# An antibody Fv on the helical face of SirA

The surface this antibody covers is almost entirely helical, a mix of hydrophobic, polar and charged side chains with a short loop at its edge. It belongs to SirA, the sporulation inhibitor of replication protein from Sinobaca, and the sequence used may be a single domain.

Target sequence: MEDVKMIEEEHLQTADRYLLTELLVNTMEQDRSFFLEKTMKLGHFYQELFDVLILRIKQDLHDIKLSLKQQDIRLARSDEAYPGFIVYDIYCCGRHERLHLLKLNMKKRISELLRYYLLDDTSFFDIYYAFK

Starting Fv: VH: QVQLQQSGPGLVKPSQTLSLTCAISGDSITSTNVLWNWIRQSPSRGLEWLGRILYQNTWINDYALSVKSRITINPDTSKNQFSLQLNSVTPEDTAVYYCARLYRSFTSEEIIWGQGTLVTVSS VL: DIQMTQSPSSLSASVGDRVTITCRASQTIELNLAWYQQKPGKAPKLLIYAASVLQSGVPSRFSGSGSGTDFTLTISSLQPEDFATYYCQQSYEGYTFGQGTKVEIK

The two are predicted to dock like this:
Amino acid sequence: MEDVKMIEEEHLQTADRYLLTELLVNTMEQDRSFFLEKTMKLGHFYQELFDVLILRIKQDLHDIKLSLKQQDIRLARSDEAYPGFIVYDIYCCGRHERLHLLKLNMKKRISELLRYYLLDDTSFFDIYYAFK
Amino acid sequence: QVQLQQSGPGLVKPSQTLSLTCAISGDSITSTNVLWNWIRQSPSRGLEWLGRILYQNTWINDYALSVKSRITINPDTSKNQFSLQLNSVTPEDTAVYYCARLYRSFTSEEIIWGQGTLVTVSS
Amino acid sequence: DIQMTQSPSSLSASVGDRVTITCRASQTIELNLAWYQQKPGKAPKLLIYAASVLQSGVPSRFSGSGSGTDFTLTISSLQPEDFATYYCQQSYEGYTFGQGTKVEIK
């Protein structure tokens, strides 16, 4: 008798980490130009610090992409509109799952992930990826 | 006080497998922000990165294209060690082999090297 | 693989000289560039990461600059302990070292 298999927690966490880290990078790159459009006295310096921070996050994103490839995880953003949500399809191990991610929670979650990169605050991992 | 201690044979015959082990003290192999590397150096080829592993919910590996078909790097979490296996060696694989711990965060970067192991590939 | 080309391959200099070593990547690596110093019989020592950030404990006479494909290591006033081989290393995709630049006493 064949067992019905769901996508394992480990694979779902890798997909989730990818989506959040990619969103964080894209958000930071959009915000980056803001430092130059105002009369900030140290705007160029803030942009330089921001660039080093983005560099570090992109290094992690590269490793997360390698993890997706090695685990044969495929992600696609759904065309289906669902107000207030981001919808993704996850394919792994011959299985498929659809995720409805509340946009408000995503903003909170990328802010928590940013605290990890900026402040070495590991609470993001304790909250969302704890294995106890 | 992180230290890396290498072990393994210094002489390997052509076509055999080169096998080295790196033991870690003062840190965990699953530590966040840490990459575990193998790097070699020879007079003819200089410094050459071979590959690395890191832990992010699962083990991630990345191998240099030049050795990708022959290399394996494995963690051993119970012994807090990681290994290098390089198959089908030739005299061109003769080098000093280093394991290295690379730590990266926003504010700092640090590398710690093992003591190095000369591996000679000859008949 | 991303190729890293250093120039020059070797140079001779006197104590007090300003030394400049360049490194070129075969494609953009953004700021993913490190500089290492190696003395005979020892493992390489990290001097600079992220193209320009000086590693803790490294003297301020060392500096790095550049982004994208062209990078420079500068030693503003060469000291006796600076005679060594210097390597650049990219970390954008895997790691690739340059061939090295040997700085010798003249």

All structures here are models, and the effects on binding are predicted from them rather than measured. Numbering is sequential along each chain. Antibody residues are marked heavy or light, and all others belong to the target. Each trial makes one or more swaps in the parent, the best design so far.

## The edges of the site

Trial 1 is heavy Asn33Tyr, in CDR-H1, where the asparagine hydrogen-bonds to target Arg56 and Tyr116. The variant is predicted to underperform the parent. The tyrosine packs against and hydrogen-bonds to Tyr116 and Asp120, but the bond to Arg56 is gone. A small amide may fit this polar spot better than a long ring.

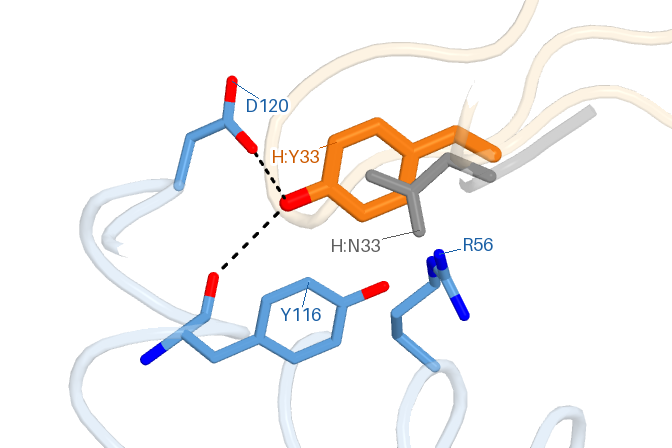
Heavy Asn33Tyr beside target Arg56, Tyr116 and Asp120, with the old side chain gray, the new one orange and the target's residues blue. In every panel, a dashed line is a polar contact in that particular model; the text follows the consensus of the predictions, so the two can differ.

Trial 2 pairs heavy Thr58Asn, in CDR-H2, with heavy Ser105Glu, in CDR-H3. The threonine grazes target Glu10, Ser67 and Gln71, and the serine grazes Arg56 and Asp120. This variant is a much weaker predicted binder, with no reliable placement on the target. Repulsion between the glutamate and Asp120 is plausible, though neither swap is tested alone.

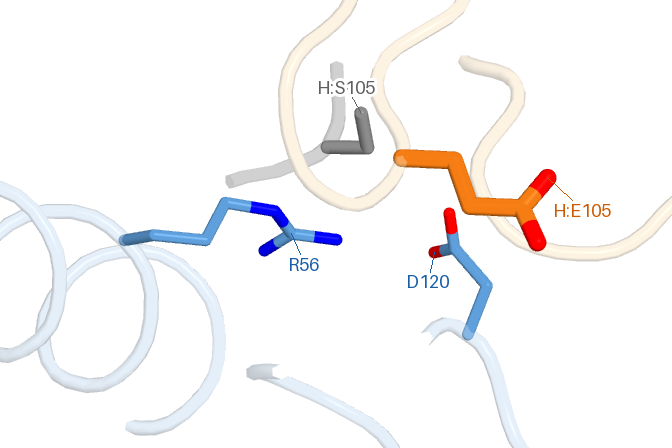
Heavy Ser105Glu, laid onto the parent's pose, with target Arg56 and Asp120.

Trial 3 combines heavy Asn61Leu, light Ser52Arg and light Ser91Gly. Heavy Asn61 bonds through its backbone to target Gln70, light Ser52 has no lasting contact, and light Ser91 brushes Gln59. Modelled in complex, the variant seems a stronger binder, and all three swaps carry forward. The leucine keeps the backbone bond, neither new light residue holds the target, and heavy Ile60 gains packing on Leu66. These small changes do not clearly explain the gain.

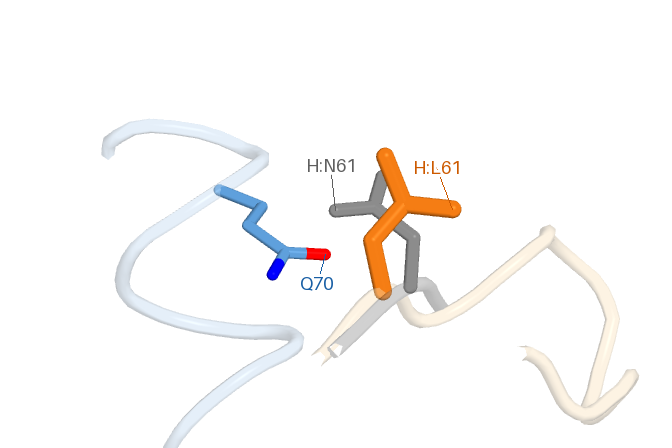
Heavy Asn61Leu with target Gln70.

## CDR-H2 and the helix around target Asp63

Trial 4 is heavy Arg52Leu, at an arginine that forms a salt bridge with target Asp63. Computationally, the variant binds unfavorably compared with the parent. The leucine makes no stable contact, probably because it has neither the reach nor the charge to meet the carboxylate.

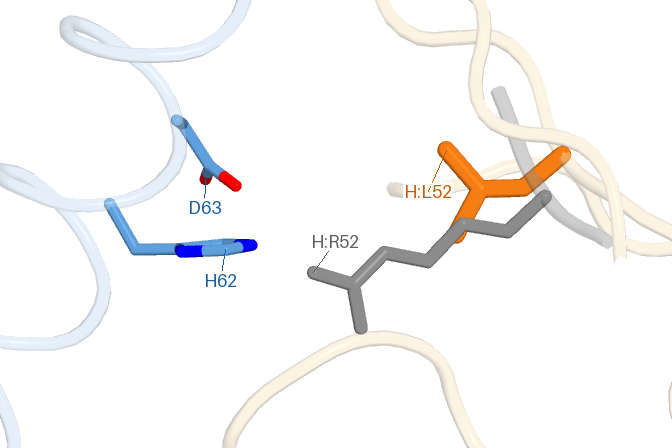
Heavy Arg52Leu with target His62 and Asp63.

Trial 5 makes heavy Thr58Gly and heavy Ile60Met. The threonine just reaches target Ser67 and Gln71, while the isoleucine packs against Asp63, Leu66 and Ser67. The predicted verdict is strongly detrimental. The glycine loses touch, and the methionine trades Leu66 for Ile64. Both residues are more flexible than those they replace, which may loosen the loop's fit.

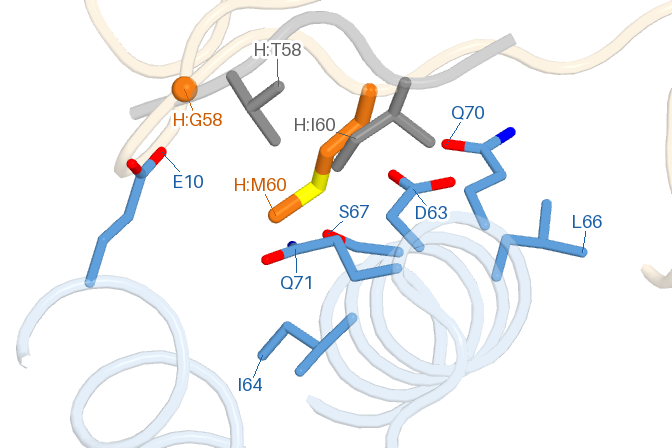
Heavy Ile60Met and Thr58Gly with target Asp63, Ile64, Leu66, Ser67 and Gln71.

Trial 6 combines heavy Ile60Tyr, heavy Leu61Asn and light Asn32Tyr. Heavy Ile60 lies against target Asp63, Leu66 and Ser67, and the heavy Leu61 backbone bonds to Gln70. Light Asn32 packs on Leu55 and hydrogen-bonds to Gln59. The variant is expected to underperform the parent by a wide margin, and its position on the target is uncertain. Either tyrosine could crowd the helix, and restoring the asparagine may undo part of trial 3.

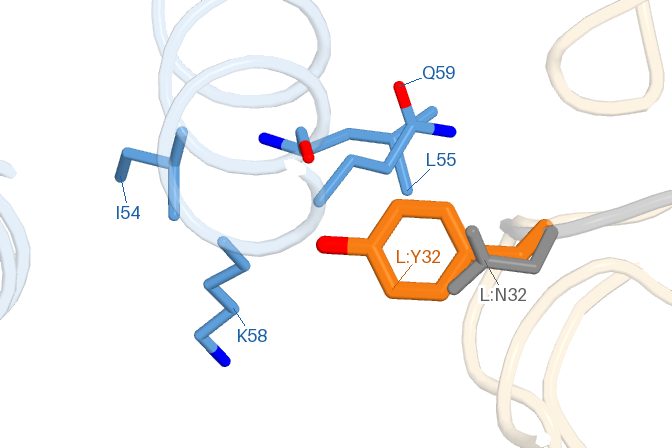
Light Asn32Tyr, laid onto the parent's pose, with target Leu55, Lys58 and Gln59.

## CDR-H3 and CDR-L1

Trial 7 is heavy Ser105Lys, at a serine that only skims target Arg56. This variant is a stronger predicted binder and becomes the parent. The lysine packs against Asp120 and forms a salt bridge with it, while heavy Thr107 takes over packing on Val52 from heavy Phe106. A long, positive side chain likely pays by reaching an acid the serine leaves unpaired, which also fits the glutamate result in trial 2.

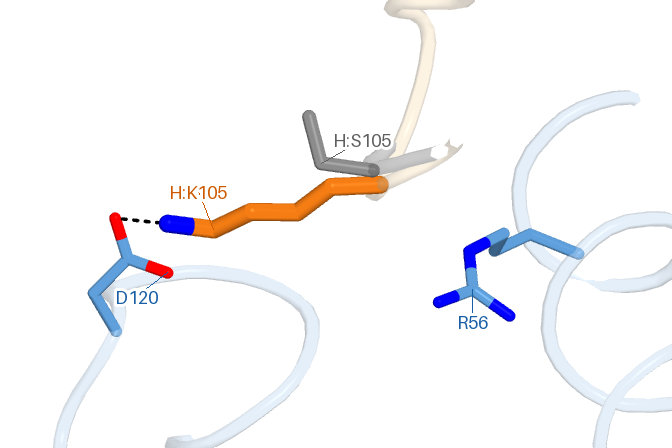
Heavy Ser105Lys with target Arg56 and Asp120.

Trial 8 makes light Glu30Leu and light Asn32Trp, both in CDR-L1. The glutamate forms a salt bridge with target Lys58, and the asparagine contacts Leu55 and Gln59. In the model, the variant seems a far weaker binder. Both new residues pack on Leu55, and the tryptophan also meets Arg56, but their predecessors' polar bonds vanish. CDR-H3 also loses packing on Val52 and Leu118, suggesting that the added bulk shifts the Fv.

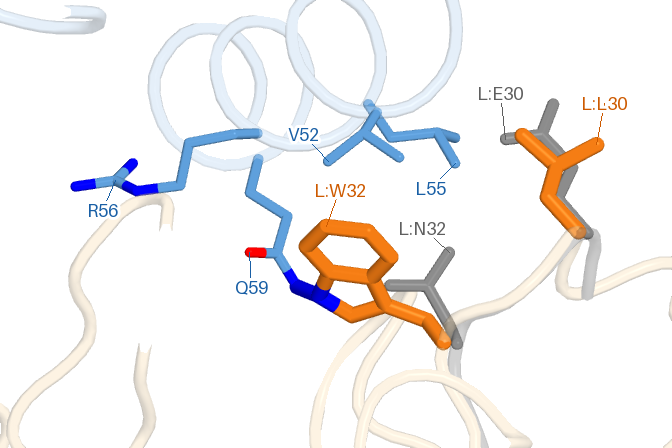
Light Asn32Trp and Glu30Leu with target Val52, Leu55, Arg56 and Gln59, the old binder laid onto the new pose.

Trial 9 is light Asn32Phe alone, again replacing the amide that rests on target Leu55 and bonds to Gln59. Its computed binding compares unfavorably with the parent's. The ring packs against Leu55, Lys58 and Gln59 but cannot keep the hydrogen bond, and heavy Thr107 slips off Val52. With the tyrosine and tryptophan results, this suggests that the position suits a small polar residue.

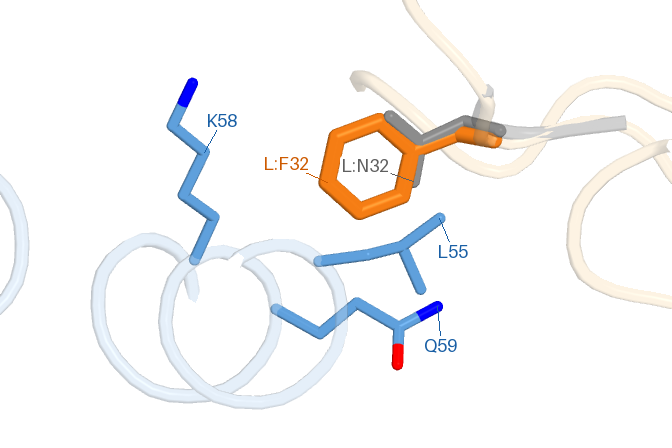
Light Asn32Phe with target Leu55, Lys58 and Gln59.

Trial 10 combines heavy Asn33Asp, Arg52Gln and Phe106Asp. The asparagine bonds to target Arg56 and Tyr116, the arginine pairs with Asp63, and the phenylalanine sits against Leu53 and Leu118. The swaps are predicted to be severely detrimental, and no dependable complex emerges. Removing the charge that meets Asp63 and putting a carboxylate among leucines could each be costly.

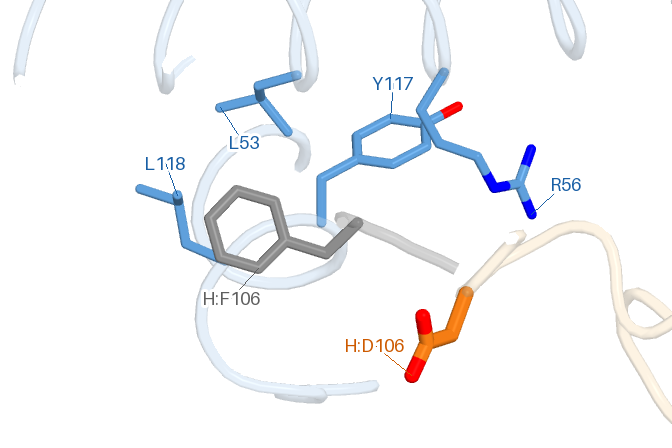
Heavy Phe106Asp, laid onto the parent's pose, with target Leu53, Arg56, Tyr117 and Leu118.

Trial 11 makes heavy Leu35Pro, Leu61Pro and Phe106Ile. Heavy Leu35 grazes target Asp63, heavy Leu61 bonds through its backbone to Gln70, and heavy Phe106 packs on Leu53 and Leu118. The variant is predicted to underperform the parent. The Gln70 bond survives, and the isoleucine keeps both leucines and adds Tyr117. Elsewhere some contacts form, but heavy Arg104 loses its salt bridge to Asp63 and heavy Thr107 leaves Val52. The prolines may reshape the loops, so the isoleucine cannot be judged separately.

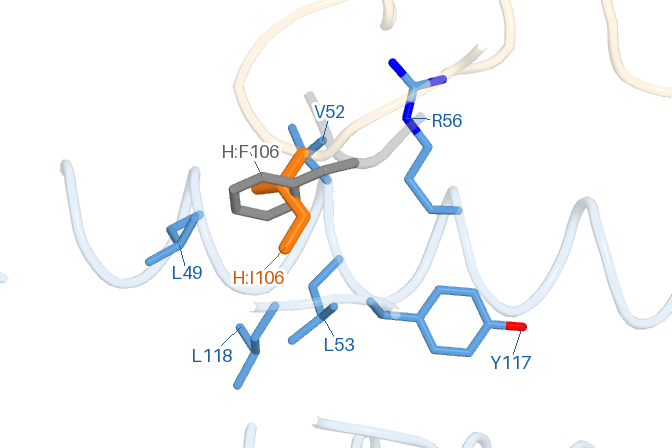
Heavy Phe106Ile with target Leu53, Tyr117 and Leu118.

## The heavy-chain loops along the helix

Trial 12 combines heavy Leu54Phe, heavy Thr58Gln and light Ala50Ser. The leucine packs on target Asp63, the threonine brushes Ser67 and Gln71, and the alanine rests against Val52. The result is a much weaker predicted binder. The phenylalanine still meets Asp63, the glutamine packs on Gln71, and the serine leaves Val52 and merely skims Leu55. These contacts do not account for so large a drop.

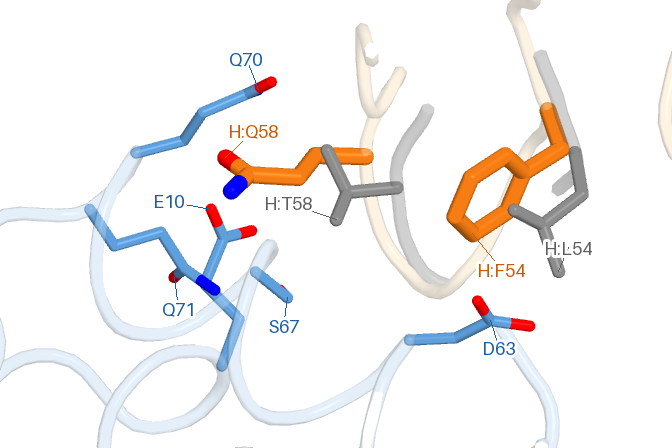
Heavy Thr58Gln and Leu54Phe with target Asp63, Ser67 and Gln71.

Trial 13 makes heavy Arg52Val, Leu61Tyr and Arg104Pro. Both arginines form salt bridges with target Asp63, and heavy Arg104 also packs on Arg56 and Gln59 and bonds to Arg56 through its backbone. The leucine has its backbone bond to Gln70. Modelled with the target, the variant seems far weaker and finds no convincing pose. Asp63 is left without either partner, a likely cost, and proline may also distort CDR-H3.

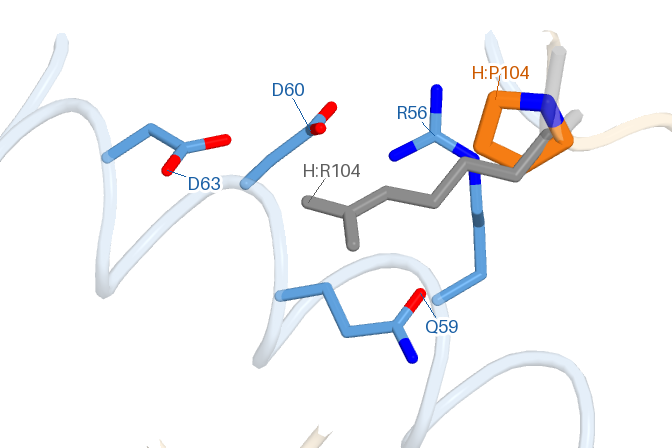
Heavy Arg104Pro, laid onto the parent's pose, with target Arg56, Gln59, Asp60 and Asp63.

Trial 14 combines heavy Arg52Phe, Trp59Tyr and Leu61Asp. The arginine pairs with target Asp63, while the tryptophan grazes Gln70 and the leucine backbone bonds to it. Computationally, the variant binds less favorably than the parent. The aspartate adds a side-chain bond to Gln70 and the tyrosine changes little, but the phenylalanine only brushes Asp63 and Leu66. As in trial 4, the missing salt bridge is a probable cause.

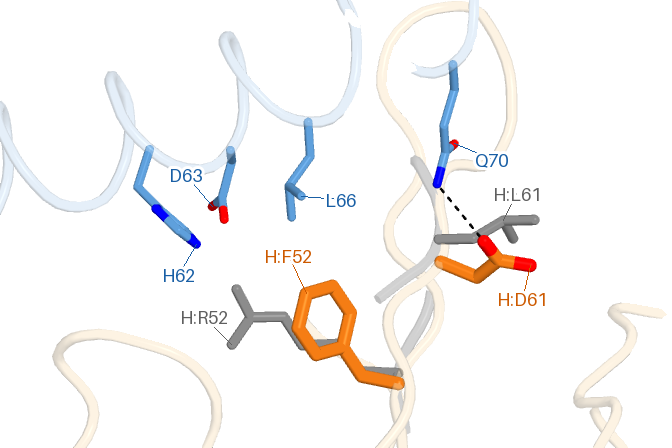
Heavy Leu61Asp and Arg52Phe with target Asp63, Leu66 and Gln70.

Trial 15 pairs heavy Leu35Asp with heavy Thr107Leu. The leucine just reaches target Asp63, and the threonine packs on Val52. The predicted verdict is beneficial, and both swaps carry forward. The aspartate has no lasting contact, and the new leucine only skims Leu49 and Val52. Around them, heavy Phe106 regains Val52 and the backbones of heavy Lys105 and Ser108 bond to Arg56, although heavy Arg104 gives up Asp63. The gain may be indirect, coming from a reseated CDR-H3.

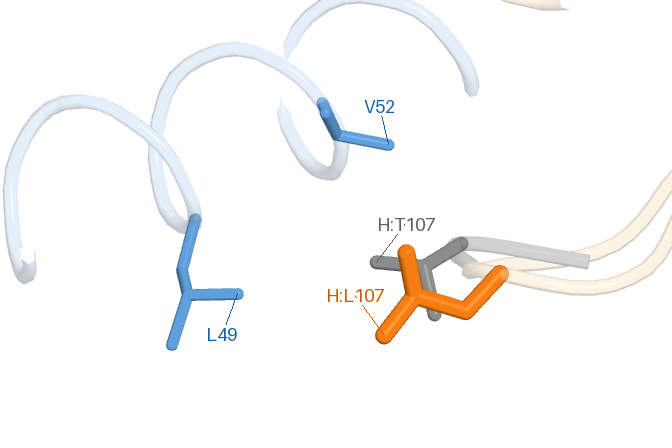
Heavy Thr107Leu with target Leu49 and Val52.

Trial 16 combines heavy Arg52Leu, Ile60Trp and Arg104Lys. Heavy Arg52 pairs with target Asp63, heavy Ile60 packs on Asp63, Leu66 and Ser67, and heavy Arg104 lies against Gln59 and the like-charged Arg56. The variant is expected to fall far short of the parent, and the model cannot place it reliably. Heavy Arg52Leu is already unfavorable alone, and tryptophan may be too large to sit against the helix.

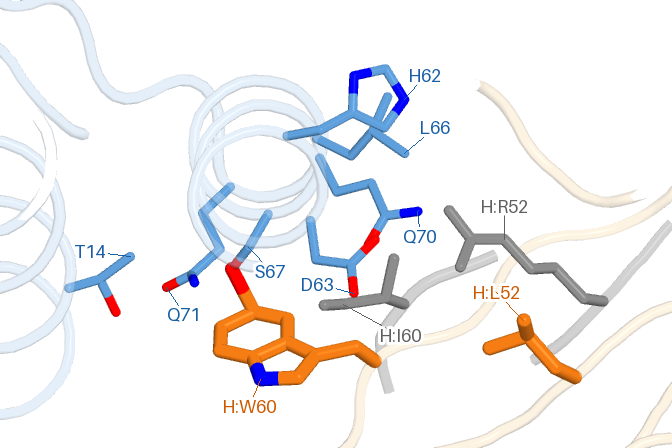
Heavy Ile60Trp and Arg52Leu, laid onto the parent's pose, with target Asp63, Leu66 and Ser67.

Trial 17 makes heavy Thr58Pro, heavy Ser108Arg and light Tyr49Arg. The threonine grazes target Ser67 and Gln71, the serine backbone bonds to Arg56, and the framework tyrosine packs on Arg56. The variant is predicted to be about as effective a binder as the parent, which stays. The proline packs on Gln71, but neither new arginine holds Arg56, and heavy Lys105 and Glu109 lose their bonds to it. Heavy Asn33 and Arg104 bond to it instead, and heavy Arg104 recovers Asp63, so gains and losses may cancel.

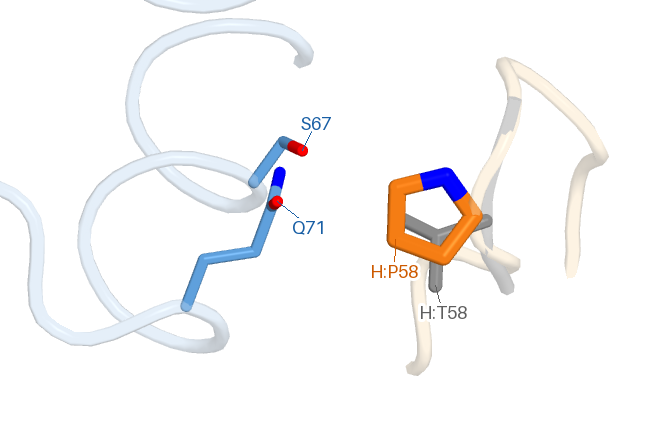
Heavy Thr58Pro with target Ser67 and Gln71.

## The whole interface

The best design comes from trial 15. It carries heavy Leu35Asp, Asn61Leu, Ser105Lys and Thr107Leu, with light Ser52Arg and Ser91Gly. It is predicted to bind far better than the starting Fv, and its interface is modelled with confidence.

Final Fv: VH: QVQLQQSGPGLVKPSQTLSLTCAISGDSITSTNVDWNWIRQSPSRGLEWLGRILYQNTWILDYALSVKSRITINPDTSKNQFSLQLNSVTPEDTAVYYCARLYRKFLSEEIIWGQGTLVTVSS VL: DIQMTQSPSSLSASVGDRVTITCRASQTIELNLAWYQQKPGKAPKLLIYAARVLQSGVPSRFSGSGSGTDFTLTISSLQPEDFATYYCQQGYEGYTFGQGTKVEIK

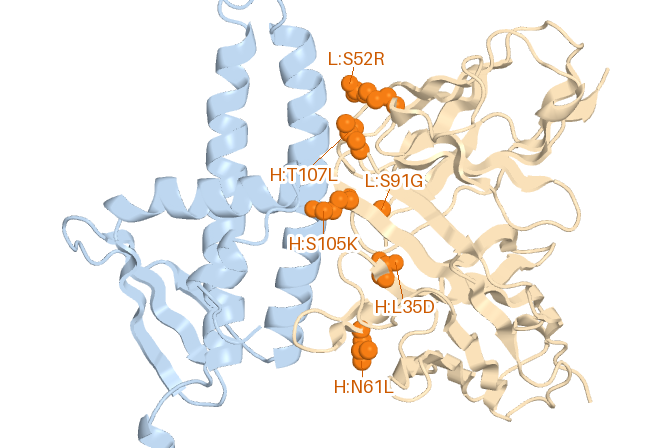
The final complex, with the target pale blue, the binder pale orange and the side chains that differ from the start as orange spheres.

The predictions favor long, positive side chains facing the target's acids: arginine at heavy 52 for Asp63 and lysine at heavy 105 for Asp120. They also favor a small polar residue at light 32, bonding to Gln59. Single swaps support each of these, as well as asparagine over tyrosine at heavy 33.

Other preferences rest on modelled contacts and combined swaps. Heavy 106 suits a hydrophobic residue against Val52, Leu53 and Leu118, heavy 60 a compact aliphatic one against Leu66, and light 30 an acid for Lys58. Target Arg56 is held by the CDR-H3 backbone, heavy Glu109 and light Tyr49, while the backbone bond from heavy 61 to Gln70 survives several different side chains.

The predictions disfavor uncharged residues at heavy 52 and aromatic rings at light 32. Less certainly, they disfavor bulk at heavy 60 and acids at heavy 105 or 106. On this surface, extra packing does not appear to repay a lost polar partner.